# Mutations in a nanobody designed against an ABM domain protein

The target was an ABM domain-containing protein from Gammaproteobacteria.

Target sequence: MAILELVTFKLAAGISNTEFLAENEKLNNWVKSQPGFEYRALAQAEDGSWTDTVFWQNMENASAAQQSFGEEPSLQGMMKVIDMESVKVDHQQIHTMQAPA

Starting nanobody, numbered sequentially along the chain: QVQLVESGGGLVQPGGSLRLSCAASRSGKTFFFMGWYRQAPGKERESVASHFRGSGTKYADSVKGRFTISRDNAKNTVYLQMNSLKPEDTAVYYCTTFDFFWARMSWGQGTQVTVSS

Predicted structure:
């Protein structure tokens, strides 16, 4: 069953969007090679908080990628730019999904 | 699940030193982030020091130059050397890491540090 992974977070104190987005490019490169990865959208709200939405083919793929993230050397810098206490992750079952024709 | 056990708290006079230890007792092989937070009575919990494997350390401004975080990766243990302690450093100190299996912060039980004459 396809999974929507919803991650919300704030940047660490003193971190600019530019600094964060530089680390995000490494995450983009890593995630697209993960088994079951389908789509990712990274967005920022008006209050400055971020939402990262990722589509996976199934929960096993999402869980494996999540654990692999914690061991990937190229993503070490990402943890320094994020307020880790603020991180919330939710995995939701996708019932329908539509794209333009 | 990650279990974190702090030790090394106690009562110390102003200007004294303490060294806190935190051992991660379980299974997650790599902890890219390990850190120390503290909470004084009536105040919000605040970050004190953080160790990011491969990416360095961060400190709260109020402790820079006085506190040093270090890590023994072979033992999954993080240390906080606290020098030149002040009464305002009095708090419960918590060790923490991010648990990628559950996608949440894991916290130790806390260790009390009291700086008083």
């Amino acid at each position: 069953m396809a999974i929507l992974e919803l991650v919300t977070f704030k940047l660490a104190a003193g971190i600019s969007n530019t600094e964060f987005l530089a680390e995000n490019e490494k995450l983009n490169n890593w995630v697209k090679s993960q088994p079951g990865f389908e789509y990712r959208a990274l967005a920022q709200a008006e209050d400055g908080s971020w939402t990262d939405t990722v589509f996976w083919q199934n929960m096993e793929n999402a869980s494996a990628a999540q654990q692999s993230f914690g061991e990937e050397p190229s993503l070490q810098g990402m943890m320094k730019v994020i307020d880790m206490e603020s991180v919330k992750v939710d995995h939701q079952q996708i019932h329908t999904m539509q794209a333009p024709a | 699940q990650v279990q974190l056990v702090e030790s090394g708290g106690g009562l110390v006079q102003p200007g004294g030193s303490l060294r806190l230890s935190c051992a991660a007792s379980r299974s997650g092989k790599t902890f890219f982030f390990m850190g120390w937070y503290r909470q004084a009575p009536g105040k919000e919990r605040e970050s004190v020091a953080s160790h990011f494997r491969g990416s360095g350390t961060k400190y709260a401004d109020s402790v820079k130059g006085r506190f040093t975080i270090s890590r023994d990766n072979a033992k999954n243990t993080v240390y906080l050397q606290m020098n030149s302690l002040k009464p305002e450093d009095t708090a419960v100190y918590y060790c923490t890491t991010f648990d990628f299996f559950w996608a949440r912060m894991s916290w130790g039980q806390g260790t009390q540090v009291t700086v008083s004459s």

All structures and effects on binding described here were computed predictions, not measurements.

## K29Q

With K29Q in CDR1, the nanobody was expected to bind about as well as the starting design, which served as the template. Lys29 only grazed the target's Glu71, and glutamine did the same, so the positive charge seemed to contribute little at this stage.

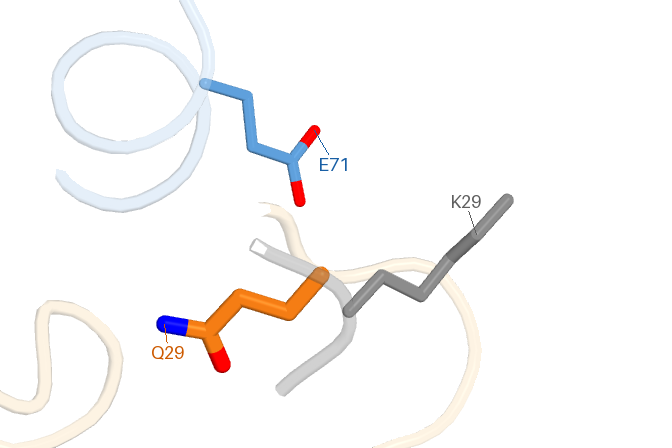
K29Q beside Glu71, with the old side chain in gray, the new one in orange and target residues in blue. Dashes in these pictures mark polar contacts in a single prediction; some don't hold up in repeat predictions, and the text doesn't count them.

## F33K and K58Y

Combining F33K in CDR1 with K58Y in CDR2 gave a variant expected to be a far weaker binder. In the template, Phe33 rested against the target's Met84, while Lys58 lay along the target's Lys80 and hydrogen-bonded to its backbone. The variant could not be placed reliably on the target. A charge at a nonpolar contact could have been costly, but neither mutation could be blamed individually.

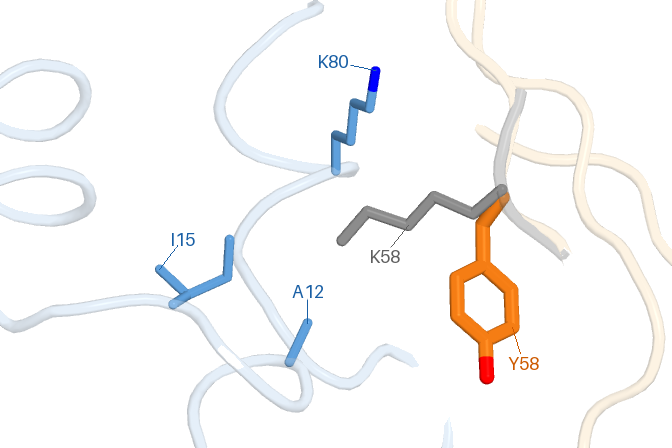
K58Y near the target's Ala12, Ile15 and Lys80, with the variant laid onto the template's pose.

## G54T

The CDR2 mutation G54T left predicted binding essentially unchanged. Gly54 had hardly reached the target's Gln76, whereas threonine lay against it and formed side-chain and backbone hydrogen bonds. Exposed polar groups already bond to water, which may explain why the new contacts brought no net gain.

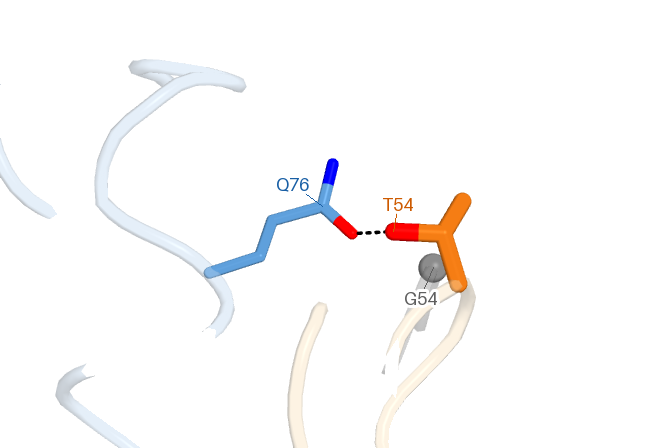
G54T beside the target's Gln76.

## T30V

The T30V variant was expected to be neither a stronger nor a weaker binder. Thr30, in CDR1, brushed the target's Gly70 and Glu71. Valine, similar in shape but without a hydroxyl, brushed only Gly70, and the nanobody's Phe100 gained contact with the target's Gln66. The hydroxyl appeared dispensable.

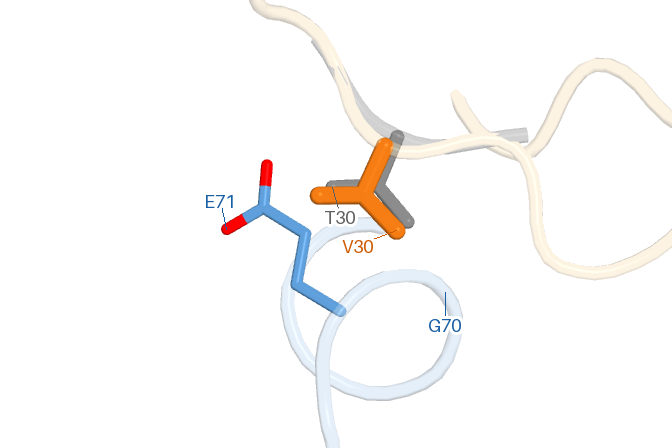
T30V near the target's Gly70 and Glu71.

## T30I

Predicted binding also held level with T30I. Isoleucine lost threonine's faint contacts and found no lasting partner on the target, suggesting that position 30 bore little of the interface.

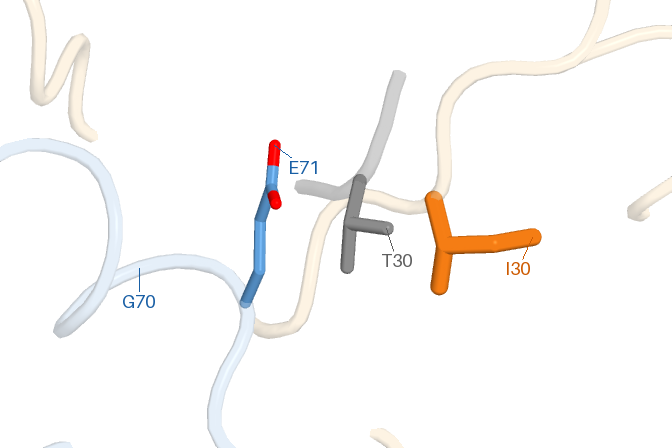
T30I with the target's Gly70 and Glu71.

## F33I and F98V

A far weaker binder was expected when F33I was paired with F98V in CDR3. Both phenylalanines had touched the target's Met84, and Phe98 also reached Val87. With the smaller, branched residues, no dependable binding pose emerged. Nonpolar character alone seemed insufficient at one or both positions, perhaps because the broad rings were needed to cover the methionine.

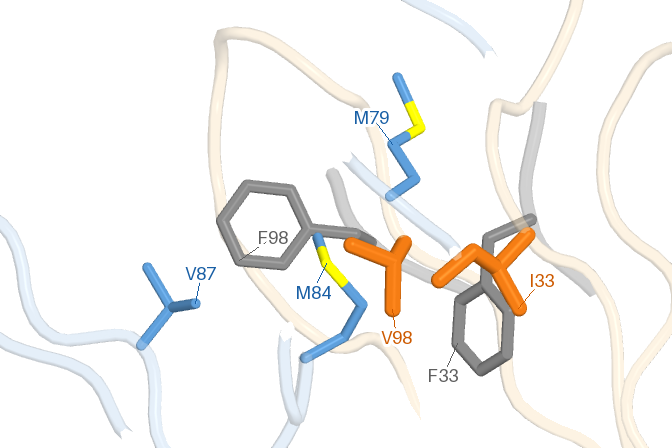
F33I and F98V near the target's Met79, Met84 and Val87, with the variant laid onto the template's pose.

## S55Y

S55Y, in CDR2, was expected to make the nanobody a stronger binder. Ser55 had offered only a hydrogen bond from its backbone to the target's Lys80. Tyrosine kept that bond, laid its ring over the target's Gln76 and Gly77, and hydrogen-bonded to the backbone of Pro73. A helical glycine leaves room for a flat ring, which probably favored this fit.

Nearby, the nanobody's Phe33 and Phe98 gained contact with the target's Met79, while its Phe32 lost Gly70, Glu72 and Met79. This variant became the template.

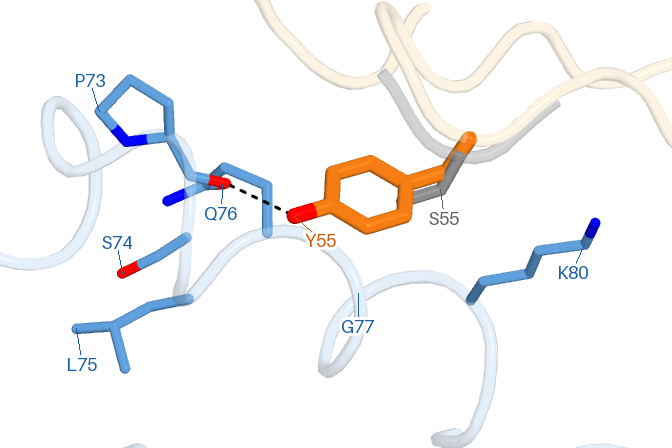
S55Y along the target's Pro73, Gln76, Gly77 and Lys80.

## Y55F

Removing the tyrosine's hydroxyl through Y55F produced what was expected to be a far weaker binder. Phenylalanine still covered the target's Gln76 and Gly77 and kept the backbone bond to Lys80, but could not hydrogen-bond to Pro73. The hydroxyl therefore appeared important, possibly as an anchor for the ring, and Tyr55 was retained.

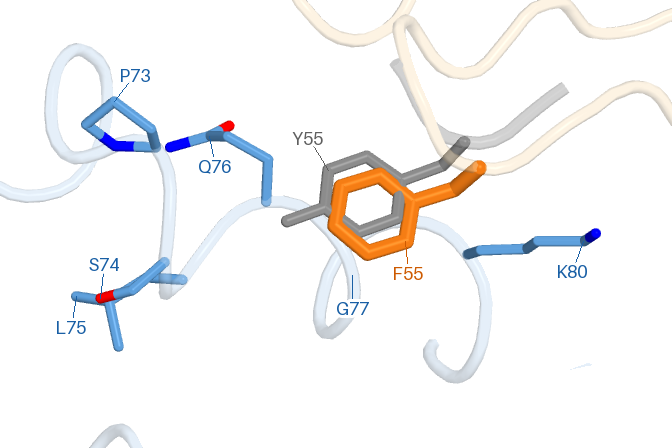
Y55F along the target's Pro73, Gln76, Gly77 and Lys80.

## F100L

The CDR3 variant F100L was expected to be a much weaker binder than the template. Phe100 had nestled against the target's Phe69, Gly70 and Met79, with its backbone hydrogen-bonded to Gln66. Leucine left the pose of the complex uncertain. Although hydrophobic, it probably could not fill this site as an aromatic ring did.

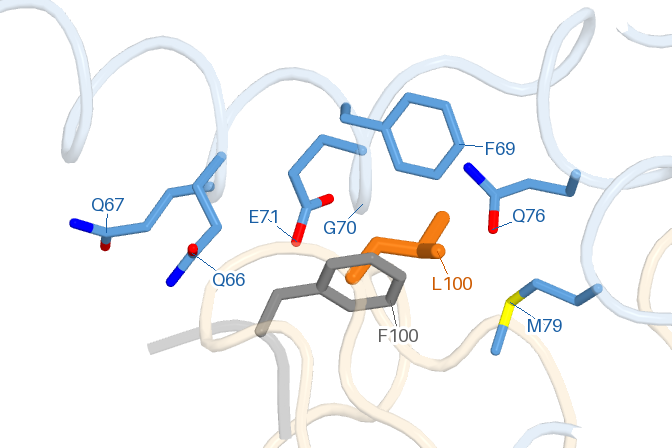
F100L near the target's Gln66, Phe69, Gly70 and Met79, with the variant laid onto the template's pose.

## F101Q

At the next CDR3 position, F101Q made no appreciable difference to expected binding. Glutamine gave up the ring's contact with the target's Gln67 but preserved the backbone hydrogen bond to Gln66. The main chain seemed to matter more here than the side chain.

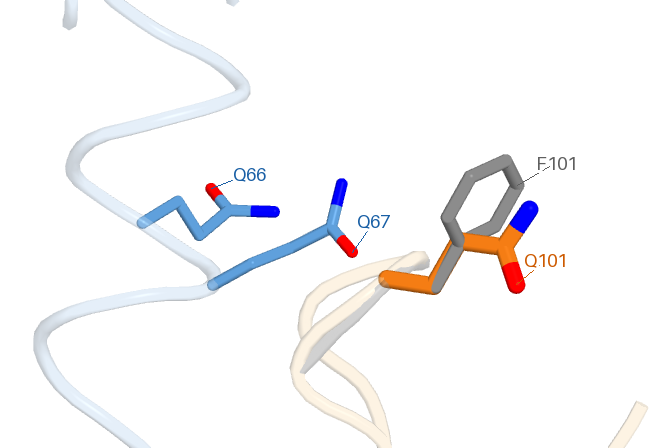
F101Q beside the target's Gln66 and Gln67.

## K29Y

K29Y was expected to yield a weaker binder. Lys29 skimmed the target's Gln67 and Glu71, and tyrosine skimmed Gly70 and Glu71. These marginal contacts did not explain the decline. Since uncharged glutamine had been tolerated on the earlier template, the ring's bulk was a likelier cause than the loss of charge.

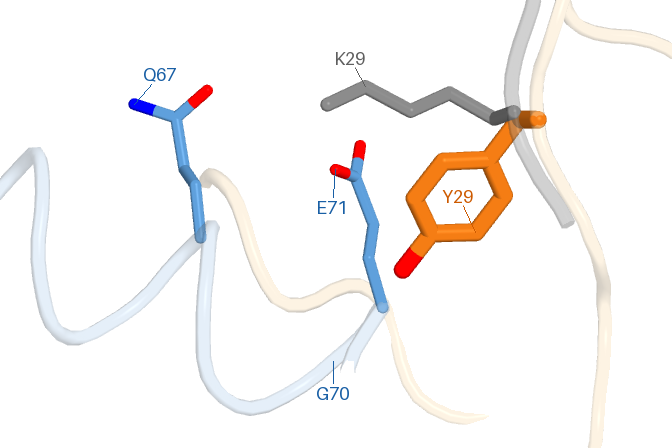
K29Y near the target's Gln67, Gly70 and Glu71.

## K58Q

A weaker binder was likewise expected from K58Q. Like lysine, glutamine lay against the target's Lys80 and hydrogen-bonded to its backbone, and the nanobody's Phe100 even gained contact with the target's Gln66. The contacts thus left the result unexplained, although lysine's charge or longer reach may have helped.

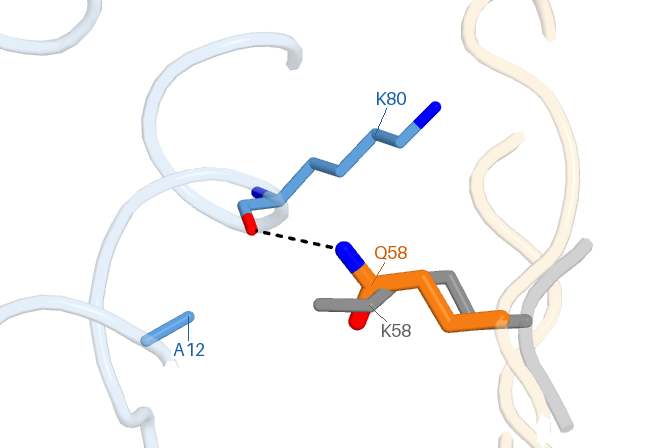
K58Q near the target's Ala12 and Lys80.

## F100D

With F100D, the nanobody was expected to be a far weaker binder. The ring that had met the target's Phe69, Gly70 and Met79 gave way to a short carboxylate, and no trustworthy complex was obtained. Aspartate probably both underfilled the site and resisted losing its water against a nonpolar surface.

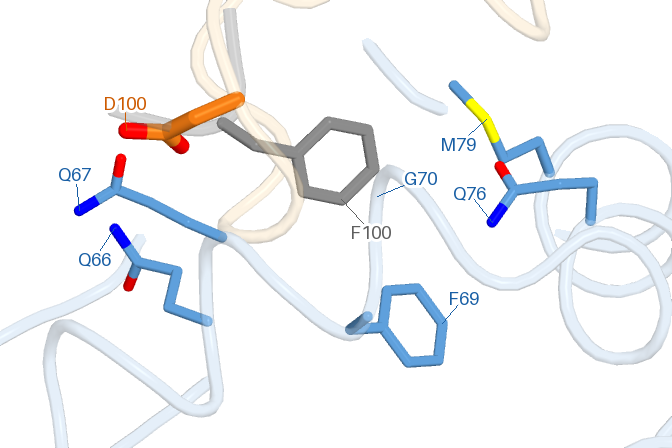
F100D near the target's Phe69, Gly70 and Met79, with the variant laid onto the template's pose.

## A103W

The A103W variant, altered in CDR3, was expected to be a stronger binder. Alanine had reached only Val89, on a strand of the target. Tryptophan kept that contact, extended to the helical residues Gln66 and Phe69, and hydrogen-bonded to the Gln66 backbone. The indole apparently filled space between strand and helix while finding a partner for its NH group.

The nanobody's Phe33 shifted from the target's Met79 to Met84, which Phe52 now also touched, and Phe100 lost its backbone bond to the target's Gln66. A103W joined S55Y in the template.

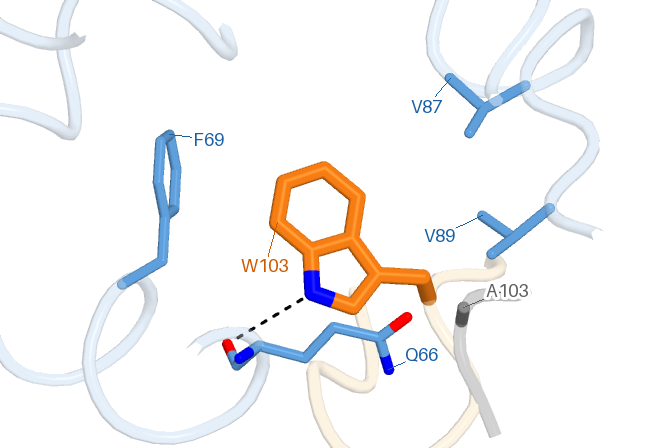
A103W among the target's Gln66, Phe69, Val87 and Val89.

## F33Y and F52V

Together, F33Y and the CDR2 mutation F52V were expected to make a much weaker binder. Phe33 had contacted the target's Met84, and Phe52 had spanned Met79, Lys80 and Met84. No convincing pose was found for the variant. Either an added hydroxyl or a lost ring could have disrupted this largely nonpolar cluster, and the pairing did not distinguish them.

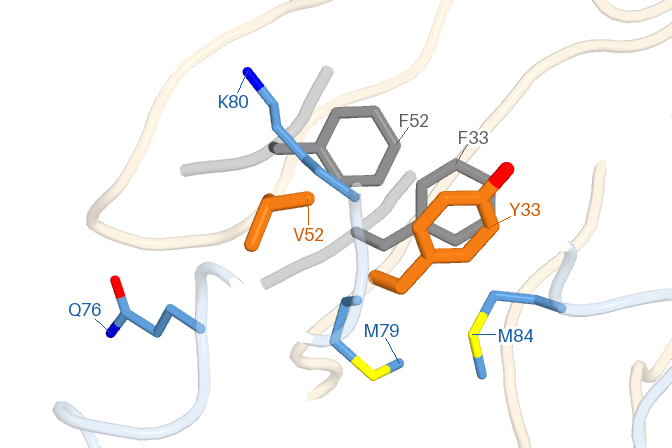
F33Y and F52V near the target's Gln76, Met79, Lys80 and Met84.

## R53L and F101E

A stronger binder was expected from R53L in CDR2 combined with F101E. Neither arginine nor leucine at position 53 held a lasting contact with the target. Glu101 kept the backbone bond to the target's Gln66 and lost the ring's contact with Gln67, while the nanobody's Lys29 gained a salt bridge to the target's Glu71.

That bridge may have contributed, but the contacts at the mutated positions did not account for the gain, and neither mutation could be credited alone. Both were carried into the template.

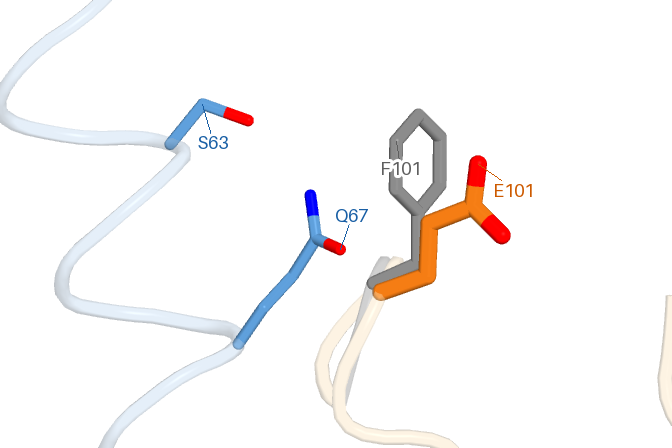
F101E near the target's Ser63 and Gln67.

## F100R

F100R was expected to give a far weaker binder. The contacts of Phe100 with the target's Phe69, Gly70 and Met79 had persisted in the template, but the arginine variant had no well-defined pose. Arginine's size evidently did not compensate for the missing ring. Taken with leucine and aspartate, it suggested that the site needed a broad, nonpolar face.

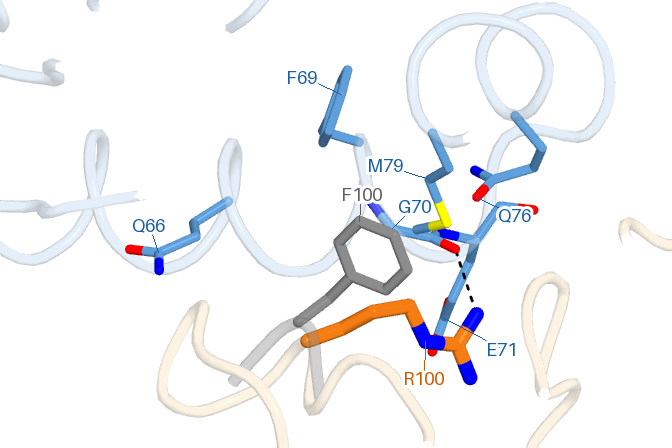
F100R near the target's Phe69, Gly70 and Met79.

## G56S

The small CDR2 change G56S was expected to make a far weaker binder. Gly56 scarcely met the target's Lys80, whereas serine hydrogen-bonded to it through both backbone and side chain. However, the neighboring Tyr55 lost its bonds to the target's Pro73 and Lys80 and bonded to the Gly77 backbone instead. The nanobody's Phe32 also lost contact with Pro73. Glycine probably allowed a loop shape that seated the tyrosine well.

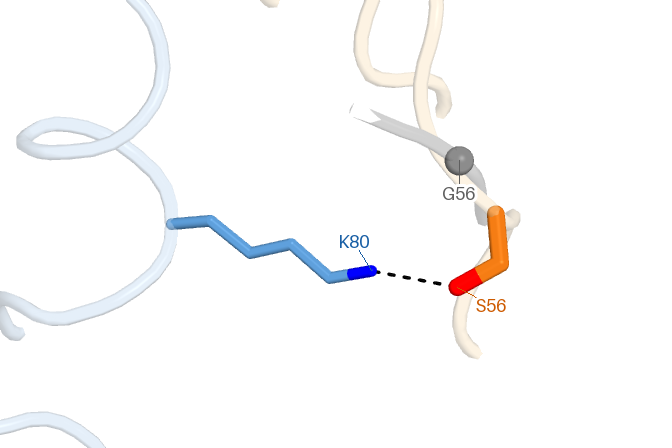
G56S beside the target's Lys80.

## F32M

With F32M in CDR1, expected binding stayed about the same. Phe32 had touched the target's Pro73 and Gln76, while methionine reached Gly70, Leu75, Gln76 and Met79. The nanobody's Thr30 gained hydrogen bonds to the target's Glu71, and the framework residue Tyr37 met Glu85.

Lost in exchange were the Lys29 salt bridge, the contact of Phe52 with the target's Met84, and the bond from Tyr55 to the target's Pro73. Gains and losses may have balanced, which also suggested that this particular tyrosine bond was not always essential. The template kept Phe32.

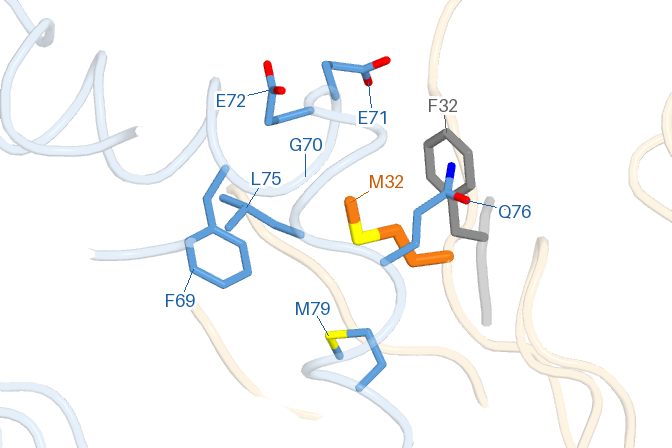
F32M near the target's Gly70, Leu75, Gln76 and Met79.

## What the target wanted from a binder

The best design carried R53L, S55Y, F101E and A103W. It was expected to be a far stronger binder than the starting nanobody, and its interface was predicted with confidence.

Final sequence: QVQLVESGGGLVQPGGSLRLSCAASRSGKTFFFMGWYRQAPGKERESVASHFLGYGTKYADSVKGRFTISRDNAKNTVYLQMNSLKPEDTAVYYCTTFDFEWWRMSWGQGTQVTVSS

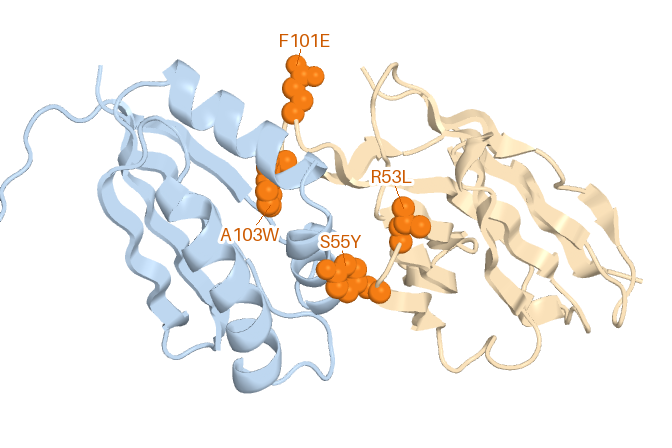
The final complex, with the target in pale blue, the nanobody in pale orange and side chains that differ from the start as orange spheres.

The predictions favored aromatic side chains over the target's nonpolar patch of Phe69, Met79, Met84 and Val89. The nanobody's Phe100 tolerated none of the replacements tried. Phe33, Phe52 and Phe98 clustered around the target's Met84 and appeared worth keeping, although they were mutated only in paired changes.

The gains traceable to single mutations came from large rings that could also donate a hydrogen bond to the target's backbone. In the final complex, Trp103 bonded to Gln66 while contacting Phe69, Met79 and Val89, and Tyr55 covered Gln76 and Gly77 while bonding to Pro73 and Ser74. Glycine was preferred at the nanobody's position 56 and lysine at 58. Salt bridges joined its Lys29 and Arg45 to the target's Glu71 and Glu85, though their contributions were not isolated. Positions 30, 32, 54 and 101 accepted the substitutions tried.

The predictions argued against shrinking or charging the central rings, removing the Tyr55 hydroxyl, or placing tyrosine at position 29. Extra hydrogen bonds alone did not improve predicted binding, especially when they came at the expense of a well-seated neighbor.